The target, a winged helix-turn-helix domain-containing protein from Desulfobulbaceae, poses a problem of mixed chemistry. Its largely helical site sets aromatic and aliphatic side chains among acids, amides and bases, so a binder must cover greasy surface without stranding polar groups.

Target: MKKLRSSCMVPPECCVVIEMEKGARLGFRKAVLLQEIEALGSVKQAARVSKIEHSHAQELIREMNRCFTKPLVSYPQVAAPDDHASLTPYGAQMVSTYWKQFEPIWLSILEERARHY

Starting antibody Fv: VH: DVQLQESGPSLVKPSQTLSLTCSVTGDSNPYSARSWIRKFPGNRLEYMGYVDNPVGSRYNPSLKSRISITRDTSKNQYYLDLNSVTTEDTATYYCANSSFLYWGQGTLVTVSA VL: DIVLTQSPATLSVTPGNSVSLSCRASQSISSSLHWYQQKSHESPRLLIKATSTLESGIPSRFSGSGSGTDFTLSINSVETEDFGMYFCQQKDDVNRTFGGGTKLEIK

Backbone model:
Amino acid sequence: MKKLRSSCMVPPECCVVIEMEKGARLGFRKAVLLQEIEALGSVKQAARVSKIEHSHAQELIREMNRCFTKPLVSYPQVAAPDDHASLTPYGAQMVSTYWKQFEPIWLSILEERARHY
Amino acid sequence: DVQLQESGPSLVKPSQTLSLTCSVTGDSNPYSARSWIRKFPGNRLEYMGYVDNPVGSRYNPSLKSRISITRDTSKNQYYLDLNSVTTEDTATYYCANSSFLYWGQGTLVTVSA
Amino acid sequence: DIVLTQSPATLSVTPGNSVSLSCRASQSISSSLHWYQQKSHESPRLLIKATSTLESGIPSRFSGSGSGTDFTLSINSVETEDFGMYFCQQKDDVNRTFGGGTKLEIK
């Protein structure tokens, strides 16, 4: 979140939602969560840096793993999955695809908002 | 296989900006998270931070306003900028992937008048 | 910051003998402790992840144990290629920290 005064508006980056497969979509918040899981190796840490509750992050992951044709997040240790989480190769591909499509859409949103002020 | 290689000047004067490049080959994902780590004389290792997407980087709090880690996805390159260096910033600088399985060879940067 | 204290600073051993290297954390880090080897003029090499999981390609004479604040890297029957520096790292906190290292040298 940029250091703007609160205005009840959704941050502009949260407006970028991309259908990656039929019936399966990624928005900015989910893409950041997945990226941070790859960067940090931990759902708990990824949730913390993404400023969402740990339980909410776990639910988002379960939702994504159900909705996509292949799981996006892998838990190699069942007893403590959030401590040793990583992206599957498919999950990494989805995140990379999201960012490639995100950039031109994001720049267009920024230009449009700049015109209003 | 993934290969990382650091490049940049080996000598920087105090108060200047230390700027390094990490070039990555063998990885088709230009958005993969990448870290910078440095090793001081005396073998102390310090994690400096990482970059993981086009809108974000995270830094060691001890380096906060002095450090910038950025990327150029078209070149599959990652950059470290460390401002206002002193002789205490003399170290071997490494880039690494997020799991710390792949490291560059390291580049020694000496900060000296 | 989470401080990792490695001991001893230097460990002299005759090849063929077994050794243990200690890493102690200033607070509980659960099992999020990782071990690296660094030989002269080389980059760090990941040996053990998450306390006890051996990285692919690492000889089975290396093993890790511990939990919470006290962790151990064990090398059974040290070989001449094992001499060098050993570092522990915690990844329980986003701000990763490393121990000060143990130098393993020939006796």

H: and L: mark the binder's heavy and light chains, and unprefixed residues belong to the target. Numbering is sequential along each chain. All structures and outcomes here are computed, not measured, and real binding may differ.

## Variant 1

H:V55I/H:R58M/H:S98I is strongly disfavored by the calculation. In the starting design, H:Val55 rests on Phe28, H:Arg58 forms a salt bridge with Glu36, and H:Ser98 hydrogen-bonds to the Glu38 backbone. Neither replacement at H:58 or H:98 can make those polar bonds, but no reliable pose emerges to show which change matters.

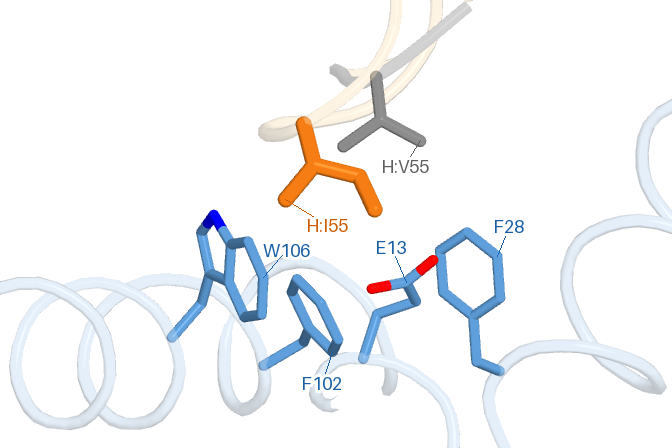
H:V55I near Phe28 and Phe102, with the old side chain gray, the new one orange and target residues blue. Only one of the repeated predictions is pictured each time, with dashes for its possible hydrogen bonds; the text follows the consensus of the predictions, so the two can differ.

## Variant 2

H:Y31F/H:A33L/L:D93A is predicted to impair binding severely. H:Tyr31, lying against Trp99 and Lys100, loses its hydroxyl, and L:Asp93 loses the charge that pairs with Arg48. Leucine may also crowd Ala39, which H:Ala33 already touches, though the model cannot place this binder with confidence.

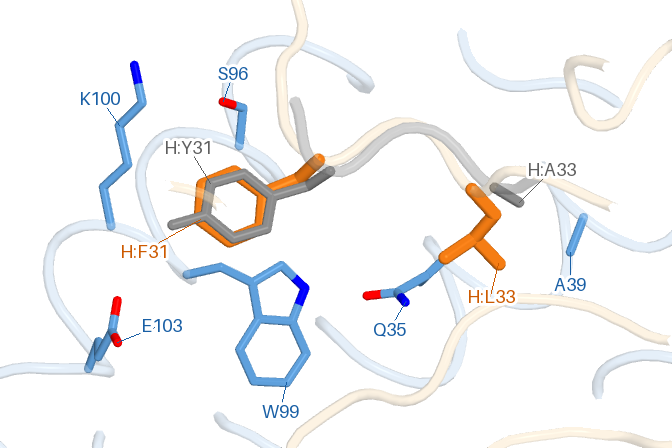
H:Y31F/H:A33L with Gln35, Ala39, Trp99 and Lys100.

## Variant 3

With H:Y31H/H:D52L/H:V55L, the modelled interface improves. H:His31 keeps the tyrosine's contacts and hydrogen-bonds to Ser96, which H:Asn29 releases. H:Leu52 replaces an acid uncomfortably close to Glu36 with packing against Gln35 and Glu36. H:Leu55 extends beyond Phe28 to Glu13 and Phe102.

Less repulsion and fuller hydrophobic cover are plausible reasons, although their shares cannot be separated. This becomes the working design.

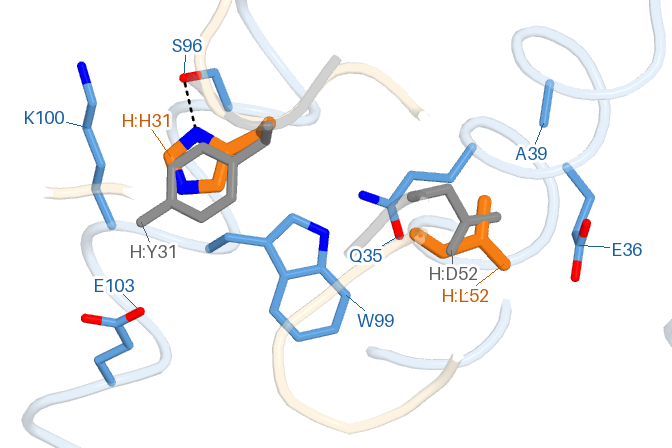
H:Y31H/H:D52L with Gln35, Glu36, Ser96 and Trp99.

## Variant 4

Predicted binding is much weaker with H:L55D/H:S98D/L:S31Y, and the pose is uncertain. One aspartate replaces the leucine on Phe28 and Phe102, and another replaces the serine bonded to Glu38. Charge against aromatic rings and acid against acid could both be costly. L:Ser31 only grazes Asp82 beforehand.

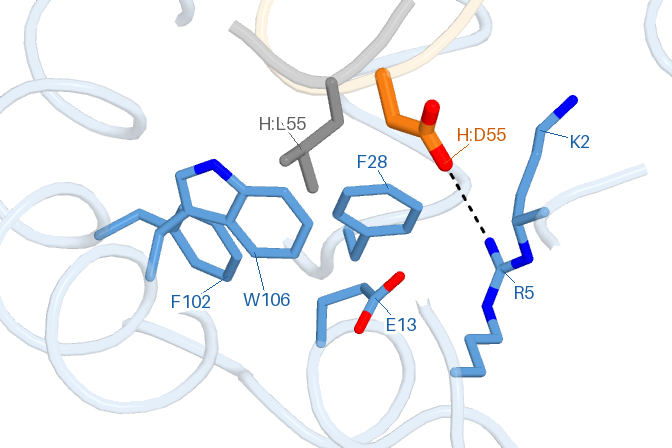
H:L55D near Glu13, Phe28 and Phe102.

## Variant 5

H:Y50F/H:S98K/L:D92E leaves predicted binding about the same. H:Lys98 trades serine's hydrogen bonds for a salt bridge with Glu38, and L:Glu92 reaches Lys44. Meanwhile, H:Phe50 lacks the hydroxyl that bonds to Glu36, and the pose shifts. Gains and losses may cancel, and the working design stays.

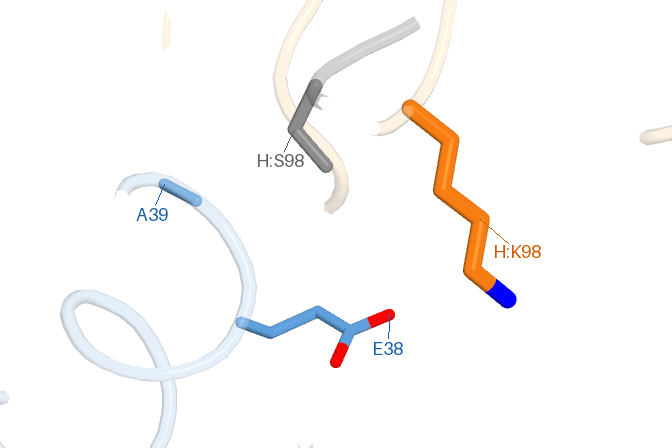
H:S98K beside Glu38 and Ala39.

## Variant 6

The calculation is indifferent to H:R58Y/H:S98A/L:K91S. H:Tyr58 gives up the arginine's hold on Glu36 and Val49, H:Ala98 touches Glu38 and Ala39 without hydrogen bonds, and L:Ser91 loses a backbone bond to Gln45. These polar links appear dispensable here, perhaps because H:Pro54 and H:Leu55 gain contact with Trp106 and Val32, respectively.

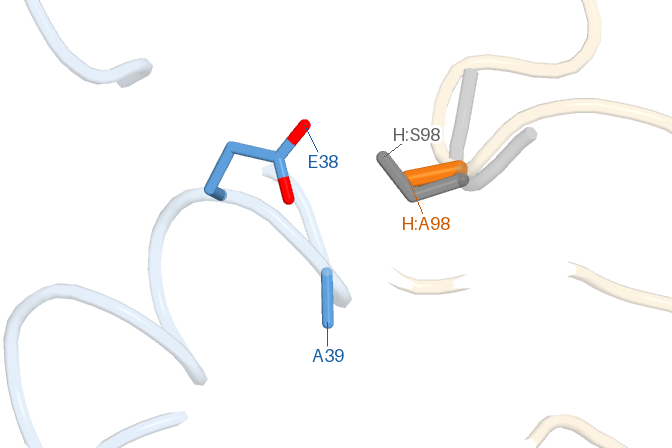
H:S98A beside Glu38 and Ala39.

## Variant 7

H:S32D/H:A33G/L:D93P leaves the modelled interface on a par with the working design. L:Pro93 settles against Leu40, Gln45, Arg48 and Val49, where aspartate makes little contact. That gain may be offset by H:Asp32 approaching the like-charged Glu38 and H:Gly33 letting go of Glu38 and Ala39.

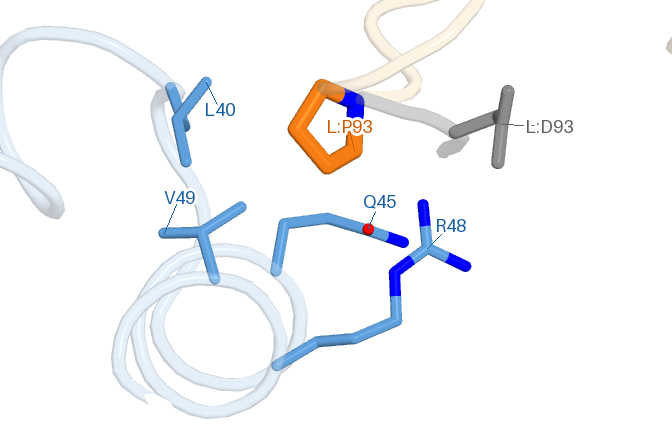
L:D93P with Leu40, Gln45, Arg48 and Val49, the old binder overlaid on the new pose.

## Variant 8

With H:A33L/H:S98R, the modelled interface deteriorates sharply and no dependable pose remains. Both original residues are small and sit against Glu38 and Ala39, so crowding is a reasonable guess. Since lysine is tolerated at H:98 and H:A33L also appears in variant 2, suspicion falls more on the leucine.

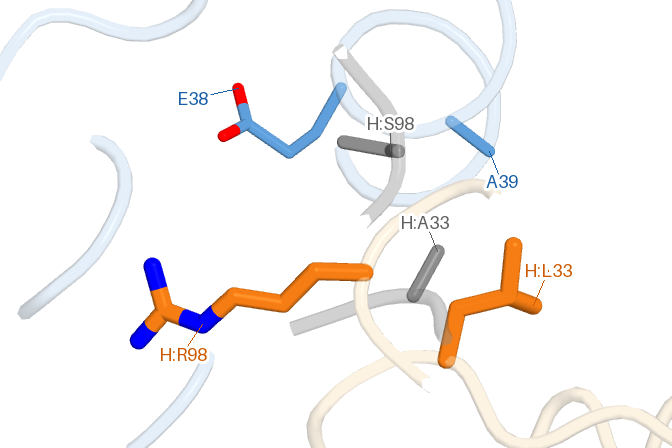
H:A33L/H:S98R beside Glu38 and Ala39.

## Variant 9

H:S32T/L:S32D makes little difference to predicted binding. Both serines are marginal contacts. H:Thr32 now leans on Glu38, while L:Asp32 hydrogen-bonds to His84 at the price of sitting near Asp82. L:Ala50 loses His84, so the exchange looks roughly even.

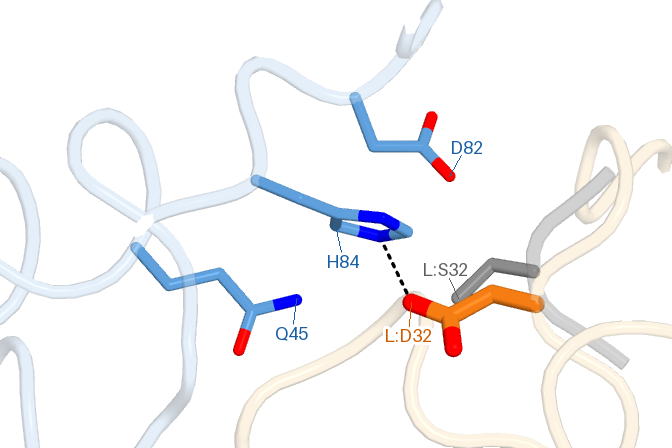
L:S32D with Asp82 and His84.

## Variant 10

H:S32G/H:L52F/L:V94I is neither favored nor disfavored. H:Phe52 retains the backbone bond to Gln35 and packing on Glu36, L:Ile94 keeps Val49 but loses Gln45, and H:Gly32 remains peripheral. The larger hydrophobic side chains seem to fit without adding useful contact.

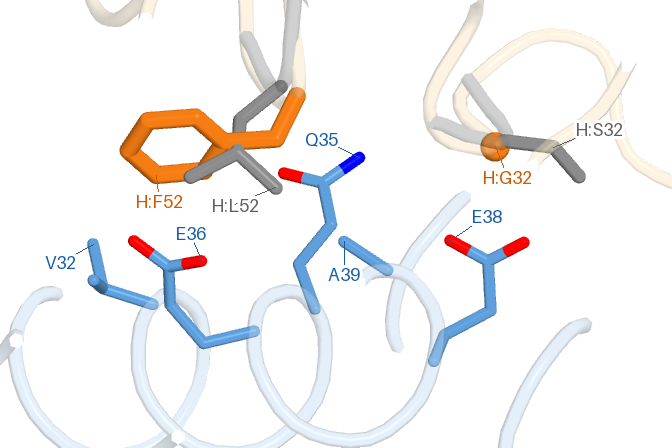
H:S32G/H:L52F with Gln35, Glu36 and Glu38.

## Variant 11

H:L52G/H:L55I/L:R96G is predicted to impair binding. H:Ile55 touches the same residues as leucine, but H:Gly52 has no side chain to lay against Gln35 and Glu36. L:Gly96 abandons the arginine's hydrogen bonds to Gln45 and the Leu40 backbone, and neighboring L:Lys91 and L:Val94 lose their contacts too. The glycines are the likelier cause, with L:Arg96 possibly steadying its whole loop.

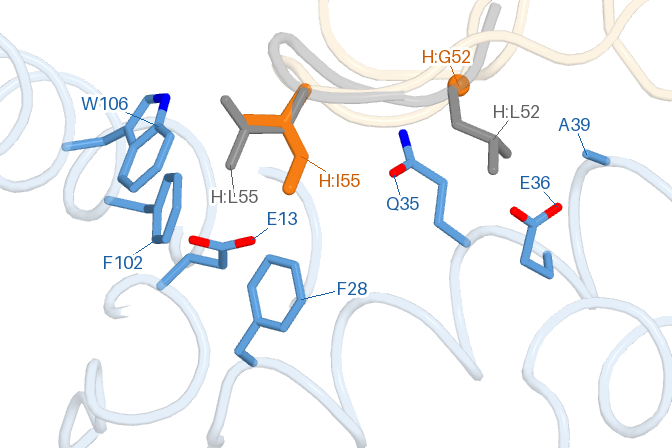
H:L52G/H:L55I with Phe28, Gln35, Glu36 and Phe102.

## Variant 12

The calculation heavily disfavors H:R58K/H:S98I/L:S31R and cannot settle on a pose. Lysine preserves the charge facing Glu36, and L:31 has little contact to lose. H:S98I recurs from variant 1, suggesting that isoleucine fits poorly against Glu38 and Ala39, although both variants also replace H:Arg58.

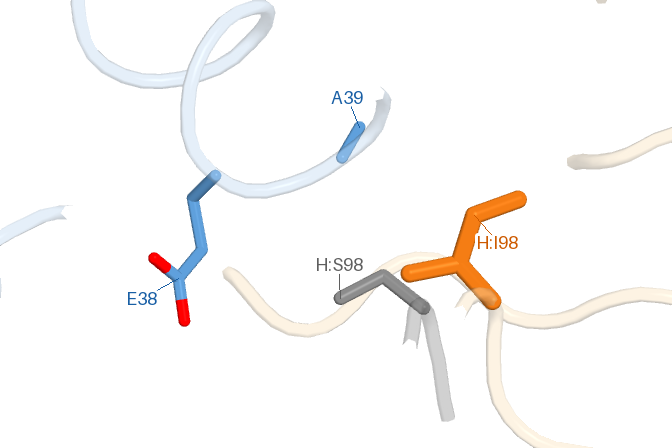
H:S98I beside Glu38 and Ala39.

## Variant 13

H:A33Y/H:L55R makes predicted binding far weaker, with no trustworthy structure to inspect. A large ring replaces the methyl group against Ala39, and a charge replaces the leucine on Phe28 and Phe102. Either could be responsible, and nearby Glu13 does not appear to rescue the arginine.

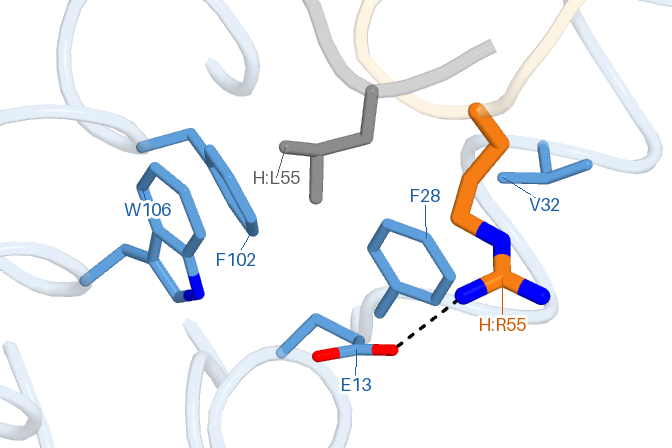
H:L55R near Glu13, Phe28 and Phe102.

## Variant 14

Predicted binding is essentially unchanged by L:S30T/L:S32L/L:A50K. L:Thr30 loses a glancing contact with Asp82, L:Leu32 reaches His84, and L:Lys50 touches His84 as alanine does. Extra packing on this histidine seems to offer little.

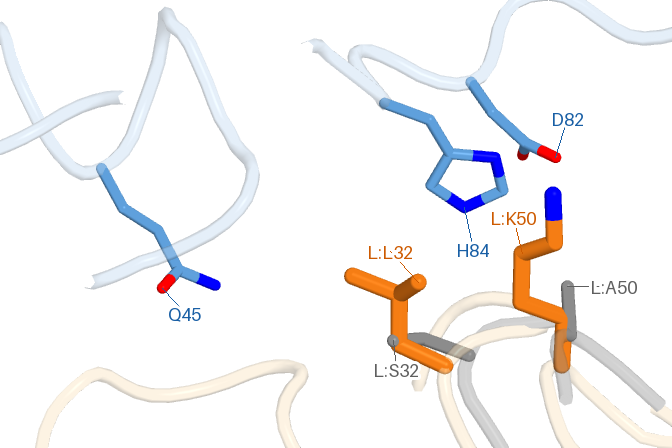
L:S32L/L:A50K with Asp82 and His84.

## Variant 15

H:P54I/H:S98A/L:S30R is favored by the calculation. H:Ile54 lies against Phe102 and Glu103, whereas proline touches Trp99. L:Arg30 turns a marginal position into a salt bridge with Asp83. H:Ala98 keeps Ala39 but gives up the bonds to Glu38.

Because H:S98A also occurs in the neutral variant 6, the other two mutations are the more plausible contributors. All three enter the working design.

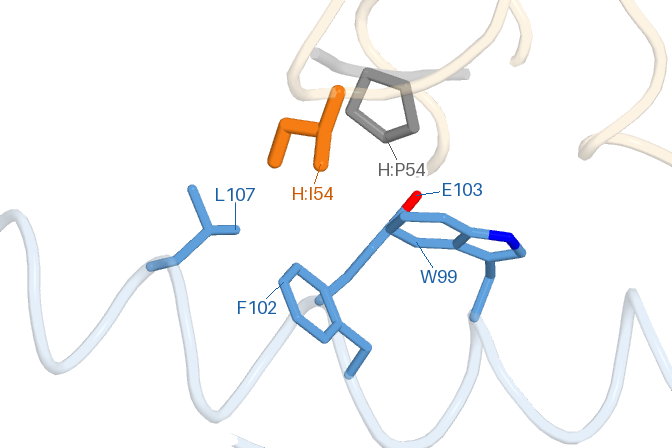
H:P54I with Trp99, Phe102 and Glu103.

## Variant 16

H:A33P/H:G56N is predicted to improve binding, and both mutations are carried forward. H:Pro33 touches Glu38 as well as the alanine's partner, Ala39. Its compact ring may fill the space and stiffen the loop without the reach of leucine or tyrosine. H:Asn56 only brushes Phe28 and Val32, where glycine has no stable contact, so its contribution is unclear.

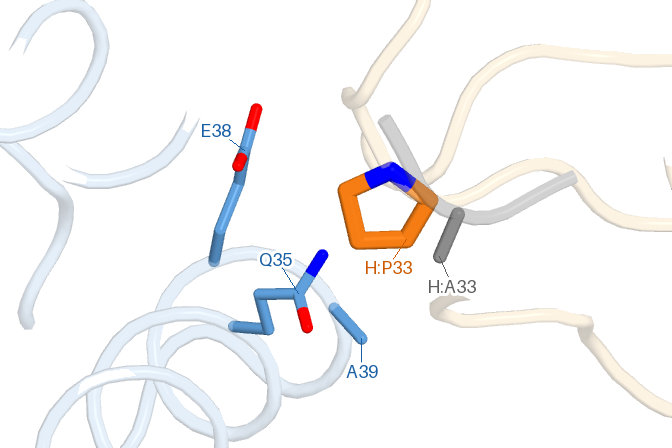
H:A33P with Gln35, Glu38 and Ala39.

## Variant 17

The modelled interface deteriorates greatly with H:L52F/L:R30T/L:V94D. H:Phe52, tolerated in variant 10, keeps the leucine's contacts and adds Val32. However, L:Thr30 forfeits the Asp83 salt bridge, and L:Asp94 loses valine's packing on Gln45 and Val49. L:Lys91 also releases Gln45. The light-chain changes probably dominate, particularly an acid placed beside hydrophobic Val49.

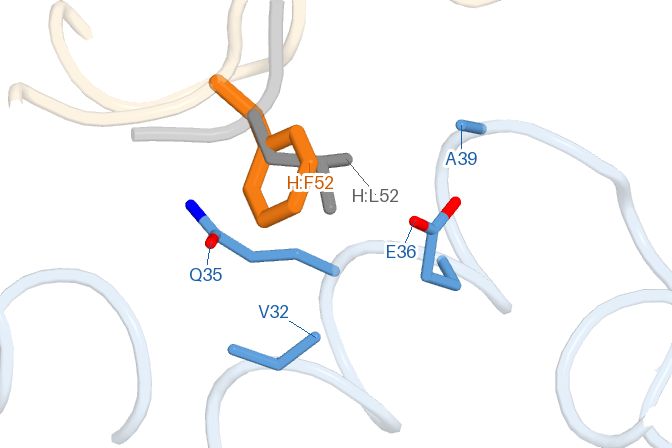
H:L52F with Val32, Gln35 and Glu36.

## Variant 18

With H:S32W/H:A98V/L:K91R, predicted binding holds level. H:Trp32 exchanges a hydrogen bond to Glu38 for packing on Glu38 and Ala92, while H:His31 loses its backbone bond to Gln35. H:Val98 still touches Ala39, and L:Arg91 keeps the backbone bond to Gln45. The working design is retained.

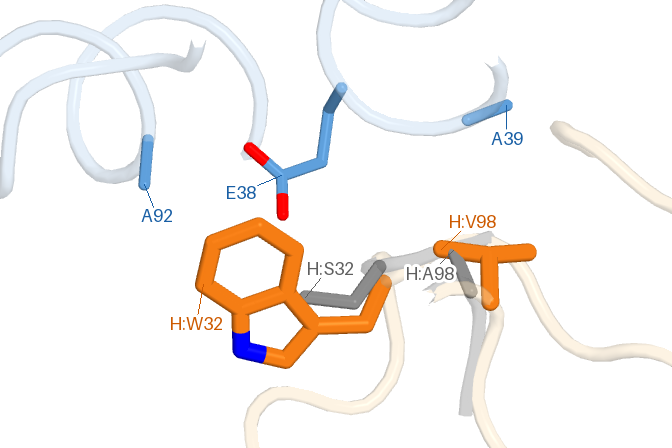
H:S32W/H:A98V with Glu38, Ala39 and Ala92.

## What the target asks of a binder

The best design overall is variant 16, with a confidently modelled interface and much stronger predicted binding than the start. It carries H:Y31H/H:A33P/H:D52L/H:P54I/H:V55L/H:G56N/H:S98A/L:S30R.

Final sequence: VH: DVQLQESGPSLVKPSQTLSLTCSVTGDSNPHSPRSWIRKFPGNRLEYMGYVLNILNSRYNPSLKSRISITRDTSKNQYYLDLNSVTTEDTATYYCANASFLYWGQGTLVTVSA VL: DIVLTQSPATLSVTPGNSVSLSCRASQSIRSSLHWYQQKSHESPRLLIKATSTLESGIPSRFSGSGSGTDFTLSINSVETEDFGMYFCQQKDDVNRTFGGGTKLEIK

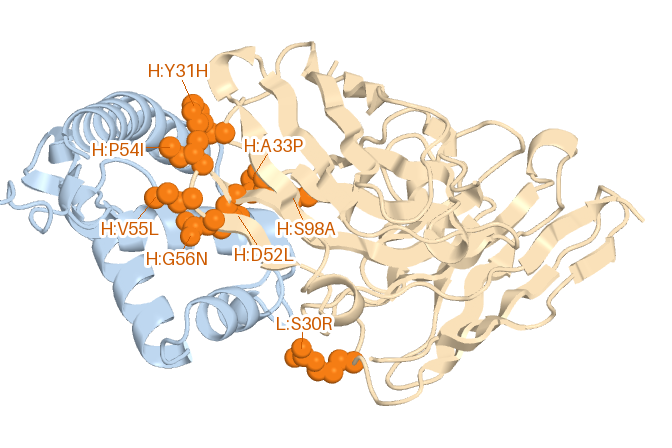
The final complex, with the target pale blue, the binder pale orange and side chains that differ from the start as orange spheres.

Mutations always come in groups here, so individual preferences are inferences. The predictions favor aliphatic side chains at H:54 and H:55, together covering Pro12, Phe28, Phe102 and Trp106, and an uncharged, hydrophobic H:52 against Gln35 and Glu36. Histidine suits H:31, where it can both bond to Ser96 and lie against Trp99. Facing Ala39, they favor compact residues: proline at H:33 and alanine at H:98, although the latter position also tolerates serine, valine and lysine.

On the light chain, the predictions favor arginine at L:30 for Asp83, a hydrophobic L:94 against Val49, and L:Arg96 holding Leu40 and Gln45. H:Tyr50 and H:Arg58 supply polar partners for Glu36, though each can be replaced in some combinations.

The changes to avoid, each seen only in disfavored variants, are leucine or tyrosine at H:33, charge at H:55, isoleucine, aspartate or arginine at H:98, aspartate at L:94, and glycine at H:52 or L:96.